Designing a minibinder against a nuclear transport factor 2 family protein

The target is a nuclear transport factor 2 family protein from Microbacteriaceae, possibly a single domain of it.

Target sequence: MNDMQWTDEDSARLAFEALAADHPSRVAKAFNDLFHQDDLMASVLEMFVTPEACADWGDFSDGKRFFLDQAIAISTRALRPKEANDVAYVKLVPDSGAYLVKQPRQNVIAYVTFVWRPELHGWRIHSIGQPAPPYLLPRTDLGGTAPRYESDVEVSMESKG

The binder is a 63-residue minibinder with three helices.

Starting sequence: MVSESEIFELILEFMKEYFDEEDVEDYVNSIKYGEKNPEGLIFKNPRTRKKIEEYIKELKKRQ

Structure prediction before any mutation:
Amino acid sequence: MNDMQWTDEDSARLAFEALAADHPSRVAKAFNDLFHQDDLMASVLEMFVTPEACADWGDFSDGKRFFLDQAIAISTRALRPKEANDVAYVKLVPDSGAYLVKQPRQNVIAYVTFVWRPELHGWRIHSIGQPAPPYLLPRTDLGGTAPRYESDVEVSMESKG
Amino acid sequence: MVSESEIFELILEFMKEYFDEEDVEDYVNSIKYGEKNPEGLIFKNPRTRKKIEEYIKELKKRQ
Repeated sequence: MNDMQWTDEDSARLAFEALAADHPSRVAKAFNDLFHQDDLMASVLEMFVTPEACADWGDFSDGKRFFLDQAIAISTRALRPKEANDVAYVKLVPDSGAYLVKQPRQNVIAYVTFVWRPELHGWRIHSIGQPAPPYLLPRTDLGGTAPRYESDVEVSMESKG
Repeated sequence: MVSESEIFELILEFMKEYFDEEDVEDYVNSIKYGEKNPEGLIFKNPRTRKKIEEYIKELKKRQ
């Protein structure tokens, strides 16, 4: 997908639908990338978020400032609570330069909270900030249809004391 | 009034129940990072914040 698809609403919708069905980290990456593009339409950014939260995002100017004022890298691993398969969290971390050899922990700048929306055929951003617990989220995936990924760390806490 | 500390404790409790020690430590450090770099945590969803605050207020009423 090239940047020209994000400036055309129909092309943007097709590109987004593929990303949103694939993995929440790819959605977060694309969302971050879009704030760096010229002539971006708010209607494109609105596709990334839950319809219920769209008014809270307004014209996305806070998001633009947040993503443009910082060098942000997107974690490729999503945190998935086992008993809420339709929820995922993606860590936003500082984009470290080539000097990182190994960092056992990076300071997390913010969490992107995702919900799987079967009626929209994909992941949608609920909020960016602190990770919102599932019981506060507008969840619609009653049938447990959200995908699971090999690259995700299993998040069962049953065997840990 | 719902304090930042009350919100932190609510989310920390959730994180501890569902995630391993490494991921919980990342969350705790993210709050410490924000205290040192407040401009790095500028973006928040006000509707989500309000829902958390209302949930905490309801918990307090049950005391």

The target's site spans a helical patch around D56, W57 and F66, strands carrying K91 and Y111, and loops around P81 and P131. All structures and outcomes here come from computation, with nothing measured by experiment. Each mutant is made from the best design so far and compared with it.

What happens when the binder takes F to V at position 14, in helix 1, and S to V at position 30, in helix 2?

Prediction: The mutant ranks worse. V14 loses the ring's contacts with target Y89 and P134, while V30 extends from target V108 along to Y111. The binder also shifts, and neither edit can be blamed alone.

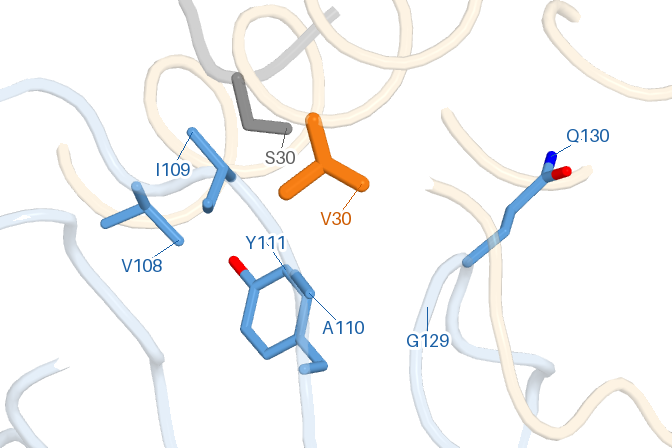
S to V at position 30 beside target V108 to Y111, with the old side chain gray, the new one orange and target residues blue. In every panel, a dashed line is a polar contact in that particular model; a bond that most other predictions lack is treated as absent in the text.

How does the binder fare with S to F at position 30 and G to K at loop position 40?

Prediction: Predicted affinity rises, and both edits are kept. Serine touched only target V108, whereas F30 lies across V108 to Y111 and reaches G129 and Q130. K40 makes no lasting contact, so the ring probably supplies the gain, though the edits are not separated.

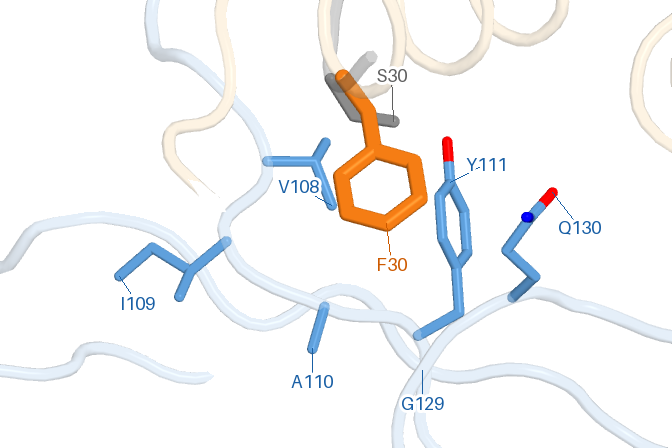
S to F at position 30 with target V108 to Y111, G129 and Q130.

What follows from F to Q at position 19 and F to L at position 43, both in binder loops?

Prediction: A weaker binder is expected. Of target L79, R80, P81 and Y89, which F19 touched, glutamine keeps only L79. F43 rested against target W57, G63, F66 and I128, while leucine only grazes I128. Either loss of aromatic packing could be responsible.

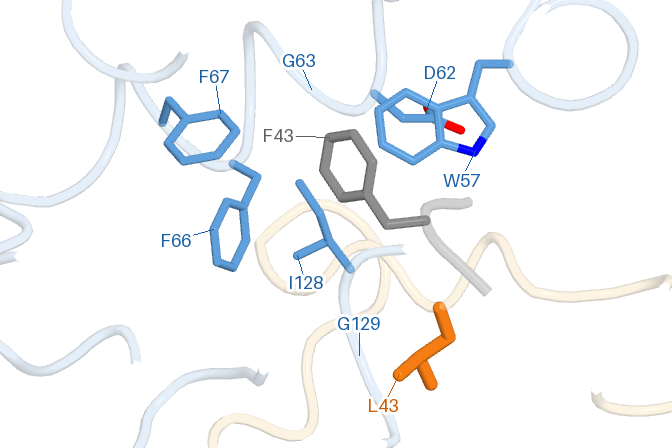
F to L at position 43 near target W57, F66 and I128.

And F to L at position 19, with N to S at loop position 45?

Prediction: This pair ranks worse. L19 hardly reaches target L79, suggesting that hydrophobicity alone cannot replace the ring. However, S45 also gives up asparagine's hydrogen bond to target H126 and touches S127 instead.

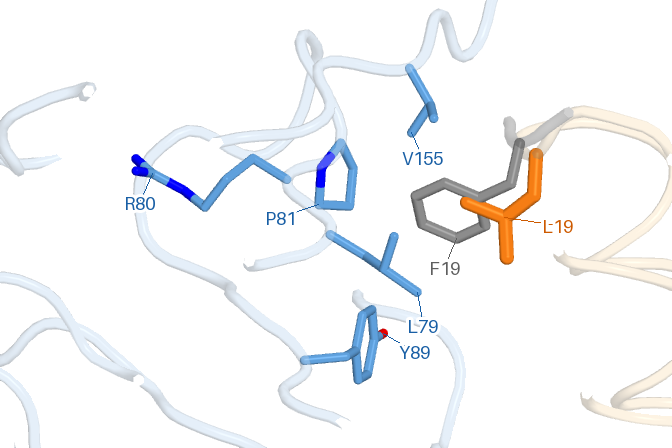
F to L at position 19 with target L79, R80, P81 and Y89.

What does Y to L at position 33, in helix 2, do?

Prediction: The edit is predicted to diminish binding. Y33 had no persistent partner, and leucine gains target N107, while binder Y55 loses target L136. These contacts do not clearly explain the result.

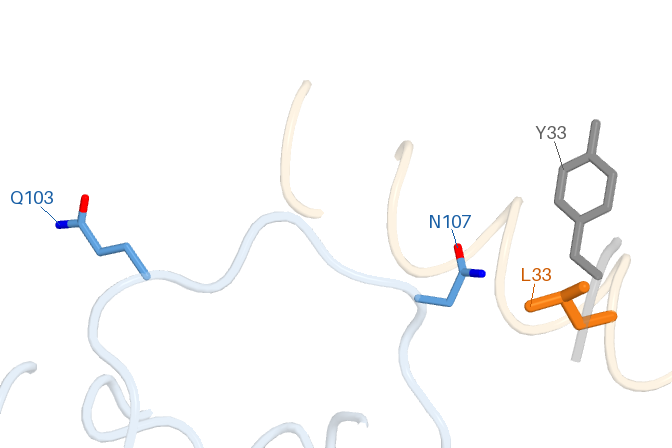
Y to L at position 33 near target Q103 and N107.

What about D to T at position 26, in helix 2, with I to V at loop position 42?

Prediction: Predicted affinity falls sharply. Uncharged threonine loses the salt bridges from D26 to target K91 and R105. V42 trades a backbone hydrogen bond to target W57 and contact with D62 for F66 and I128. The whole binder moves, making the cause hard to assign.

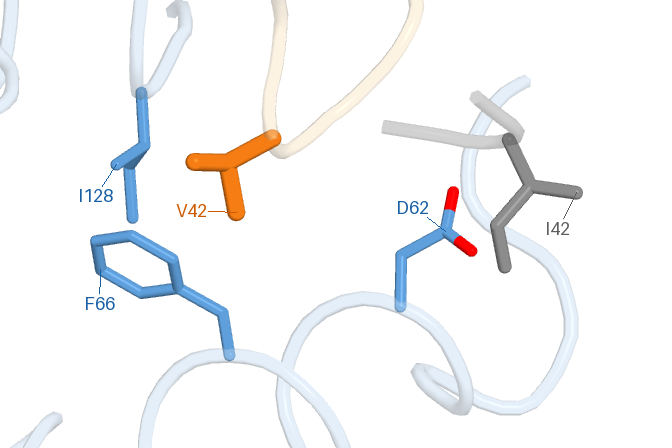
I to V at position 42 with target D62, F66 and I128, the old binder overlaid on the new pose.

How do F to D at position 19 and T to N at position 48, in helix 3, fare together?

Prediction: They rank far worse. The mutant cannot be placed reliably on the target, so the fate of F19's packing and of T48's hydrogen bond to target H126 is unknown.

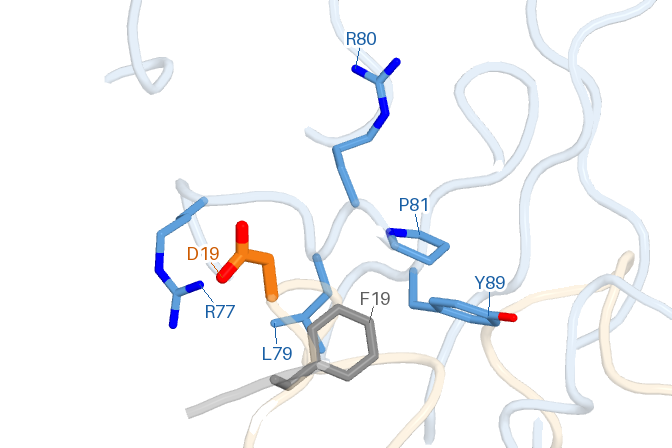
F to D at position 19 near target L79, P81 and Y89, the mutant overlaid on the earlier pose.

What does F to D at position 19 do alone?

Prediction: A much weaker binder is expected, again without a trustworthy placement. This edit therefore suffices for a large loss, probably because a small, charged group cannot cover the largely nonpolar surface of target L79, P81 and Y89.

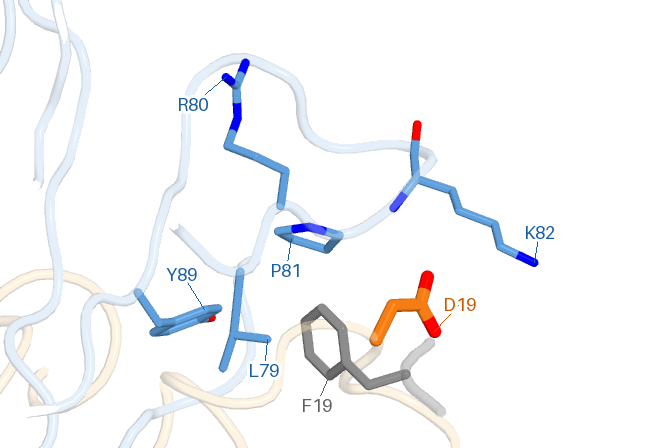
F to D at position 19 with target L79 to K82 and Y89, the mutant overlaid on the earlier pose.

What is the effect of D to Y at position 26?

Prediction: The mutant ranks far worse. Tyrosine hydrogen-bonds to the backbone of target V108, but the salt bridges to K91 and R105 vanish and the binder shifts. The threonine mutant did likewise, suggesting that the negative charge helps hold helix 2 in place.

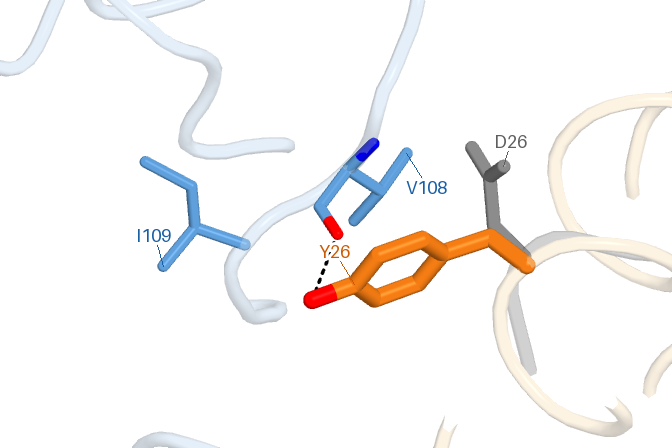
D to Y at position 26 with target V108 and I109, the old binder overlaid on the new pose.

How does F to K at position 43 compare?

Prediction: Predicted affinity falls. Lysine finds no regular partner where phenylalanine met target W57, G63, F66 and I128. This hydrophobic patch appears to prefer a ring to a flexible, charged chain.

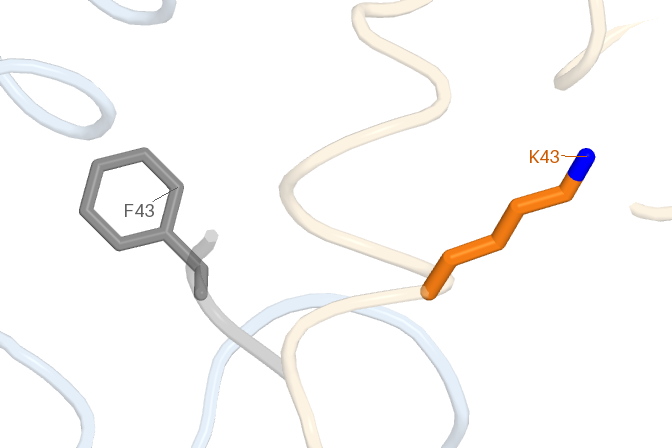
F to K at position 43, the old binder overlaid on the new pose, with no target residue close enough to draw.

What comes of T to Q at position 48?

Prediction: The edit is predicted to boost binding and joins the best design so far. Glutamine keeps the hydrogen bond to target H126, touches A132 and adds a hydrogen bond to the backbone of L136. Its length probably lets it bridge strand and loop. Nearby, binder N45 switches its hydrogen bond from H126 to the backbone of target I128.

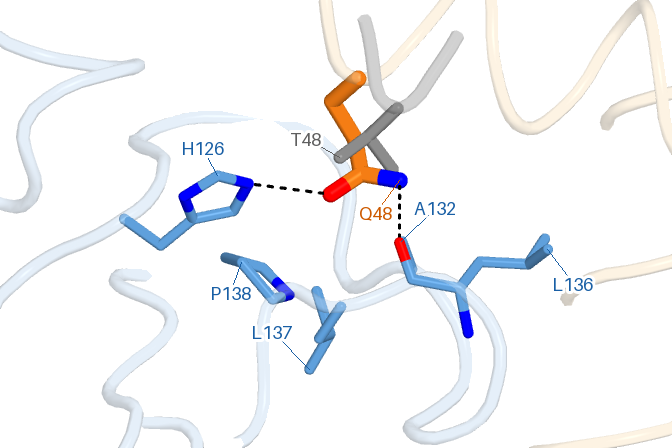
T to Q at position 48 with target H126, A132 and L136.

What about K to L at loop position 44, with P to K at position 46, in helix 3?

Prediction: The pair ranks worse. The backbone hydrogen bond at position 44 moves from target W57 to I128, and K46 only brushes target D56, against which proline rested. Binder F43 loses target W57, F67 and I128, suggesting a disturbed loop.

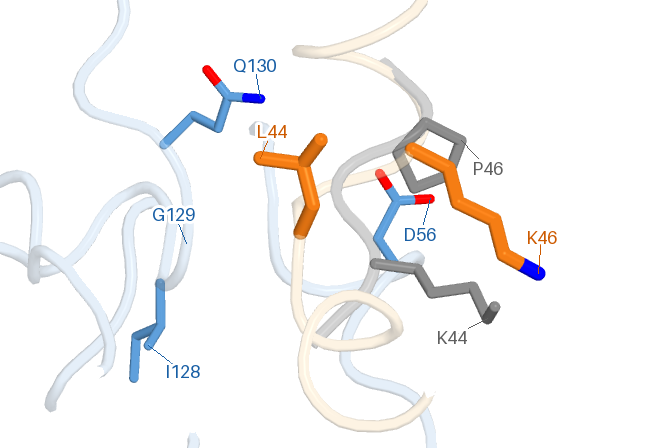
K to L at position 44 and P to K at position 46 with target D56 and I128 to Q130.

What does E to D at position 22, in helix 2, do?

Prediction: Predicted affinity is about unchanged, and the edit is not kept. Neither side chain holds a contact with the target, and the charge is conserved, which may explain the tolerance.

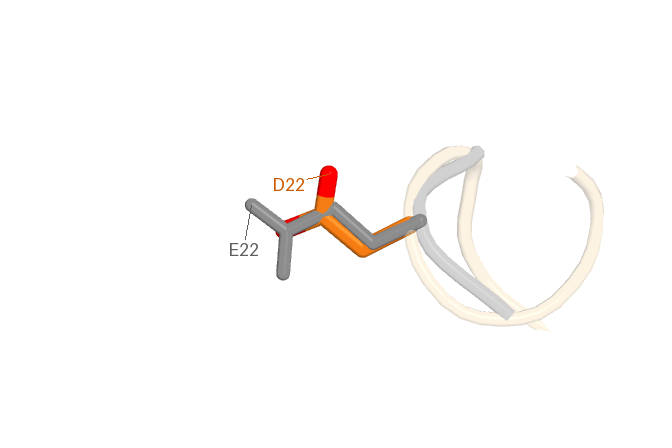
E to D at position 22, with no target residue close enough to draw.

How do F to E at position 19 and N to M at position 45 fare?

Prediction: The mutant is expected to be a far weaker binder. E19 retains only target L79. M45 touches target W57 and S127 but lacks the amide that can bond to the I128 backbone. Both losses may contribute.

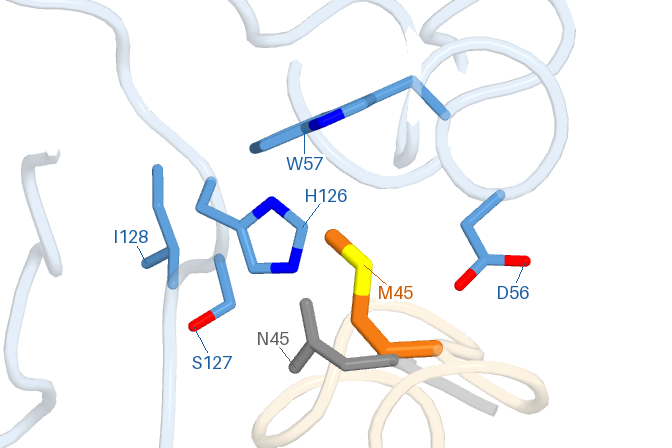
N to M at position 45 with target W57, S127 and I128.

And N to S at position 45 alone?

Prediction: Predicted affinity falls steeply. Serine hydrogen-bonds to target D56, leaving S127 and I128, and binder F43 loses target F66 and F67. Asparagine's reach to the strand seems to help seat this loop.

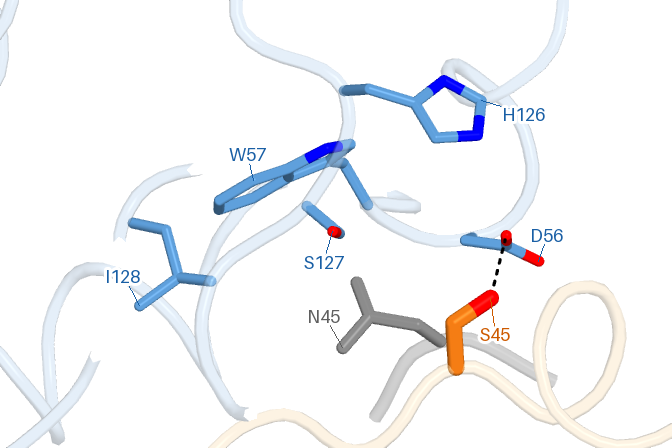
N to S at position 45 with target D56, S127 and I128.

What follows from D to E at position 23, in helix 2?

Prediction: It ranks far worse. Aspartate formed salt bridges with target R77 and K91, whereas glutamate keeps K91, loses R77 and touches L79. With charge unchanged, side-chain length is the likely issue.

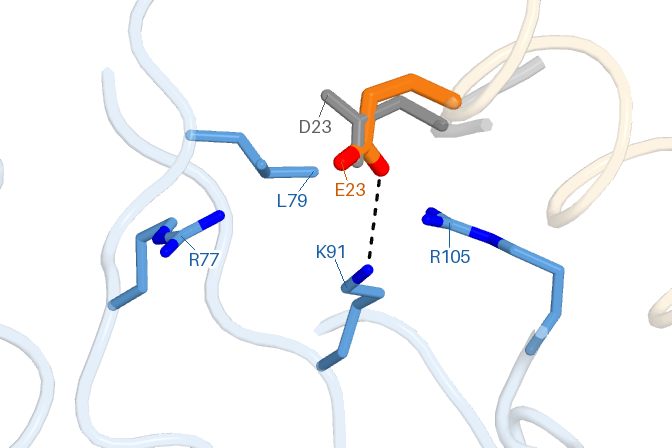
D to E at position 23 with target R77, L79 and K91.

What is the effect of I to V at position 11, in helix 1?

Prediction: The edit is predicted to diminish binding greatly. The shorter valine keeps target P131 but loses Q130, and binder N45 loses its bond to target I128. Isoleucine's extra carbon may secure the fit, though the contacts only partly explain so large a drop.

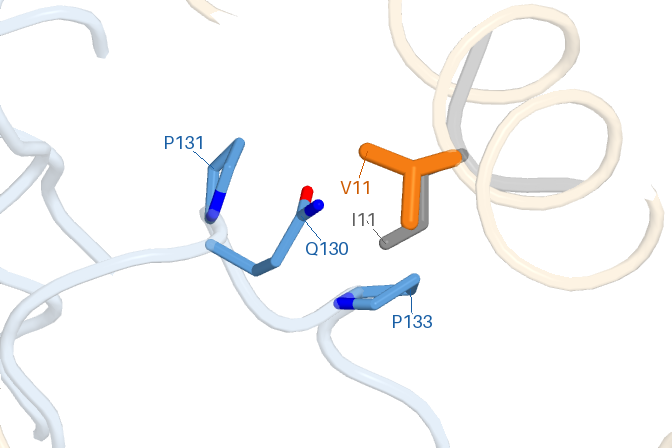
I to V at position 11 with target Q130, P131 and P133.

What does P to K at position 46 do alone?

Prediction: A weaker binder is expected. K46 hydrogen-bonds to target D56 through its backbone, without forming a salt bridge, and binder N45 loses target S127 and I128. Proline's rigidity may organize the preceding loop.

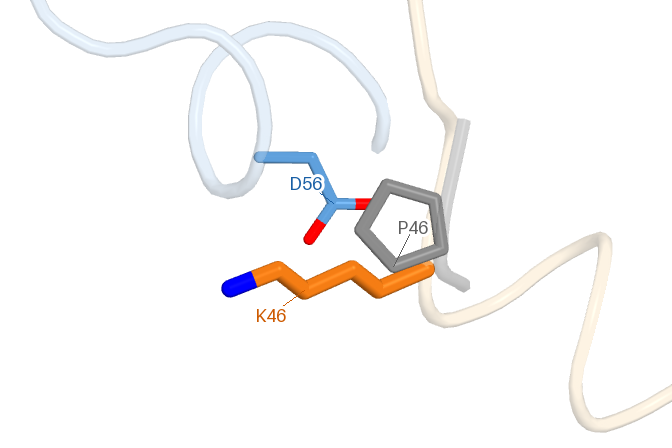
P to K at position 46 with target D56.

How does F to N at position 30 compare?

Prediction: The mutant ranks far worse. Asparagine hydrogen-bonds to the backbone of target V108 and I109 but loses A110, G129 and Q130. Polar bonds apparently cannot replace the ring's broad coverage, supporting F30's role in the earlier gain.

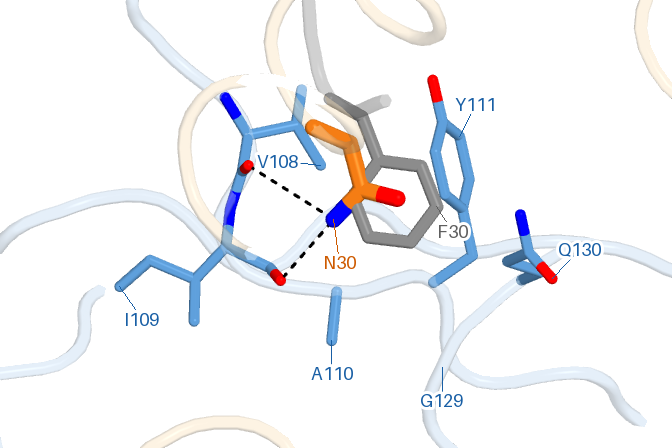
F to N at position 30 with target V108 to Y111, G129 and Q130.

The best design overall carries S to F at position 30, G to K at position 40 and T to Q at position 48. It ranks far better than the start, and its interface is predicted with confidence.

Final sequence: MVSESEIFELILEFMKEYFDEEDVEDYVNFIKYGEKNPEKLIFKNPRQRKKIEEYIKELKKRQ

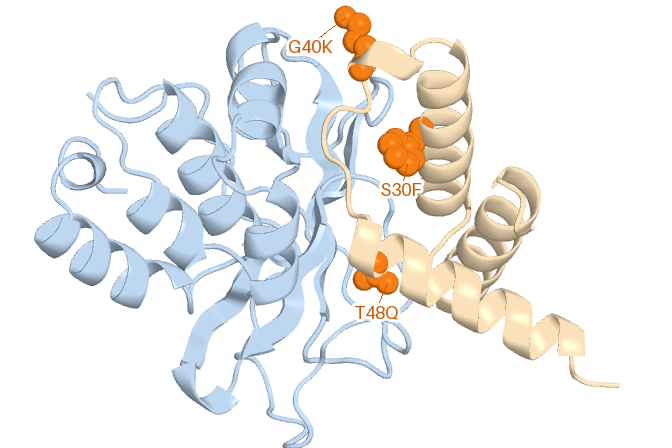
The final complex, with the target pale blue, the binder pale orange and the changed side chains as orange spheres.

The predictions favor aromatic rings at binder position 19 against target L79, P81 and Y89, at 30 across V108 to Y111, and at 43 against W57, F66 and I128. They favor aspartates at binder positions 23 and 26, facing target R77 and K91, and amides at 45 and 48, reaching the target backbone at I128 and L136. Binder I11, Y33 and P46 also do better than the replacements tried. The changes they disfavor are swapping the rings for smaller or polar groups, lengthening D23, removing the charge of D26, and shortening I11 or N45.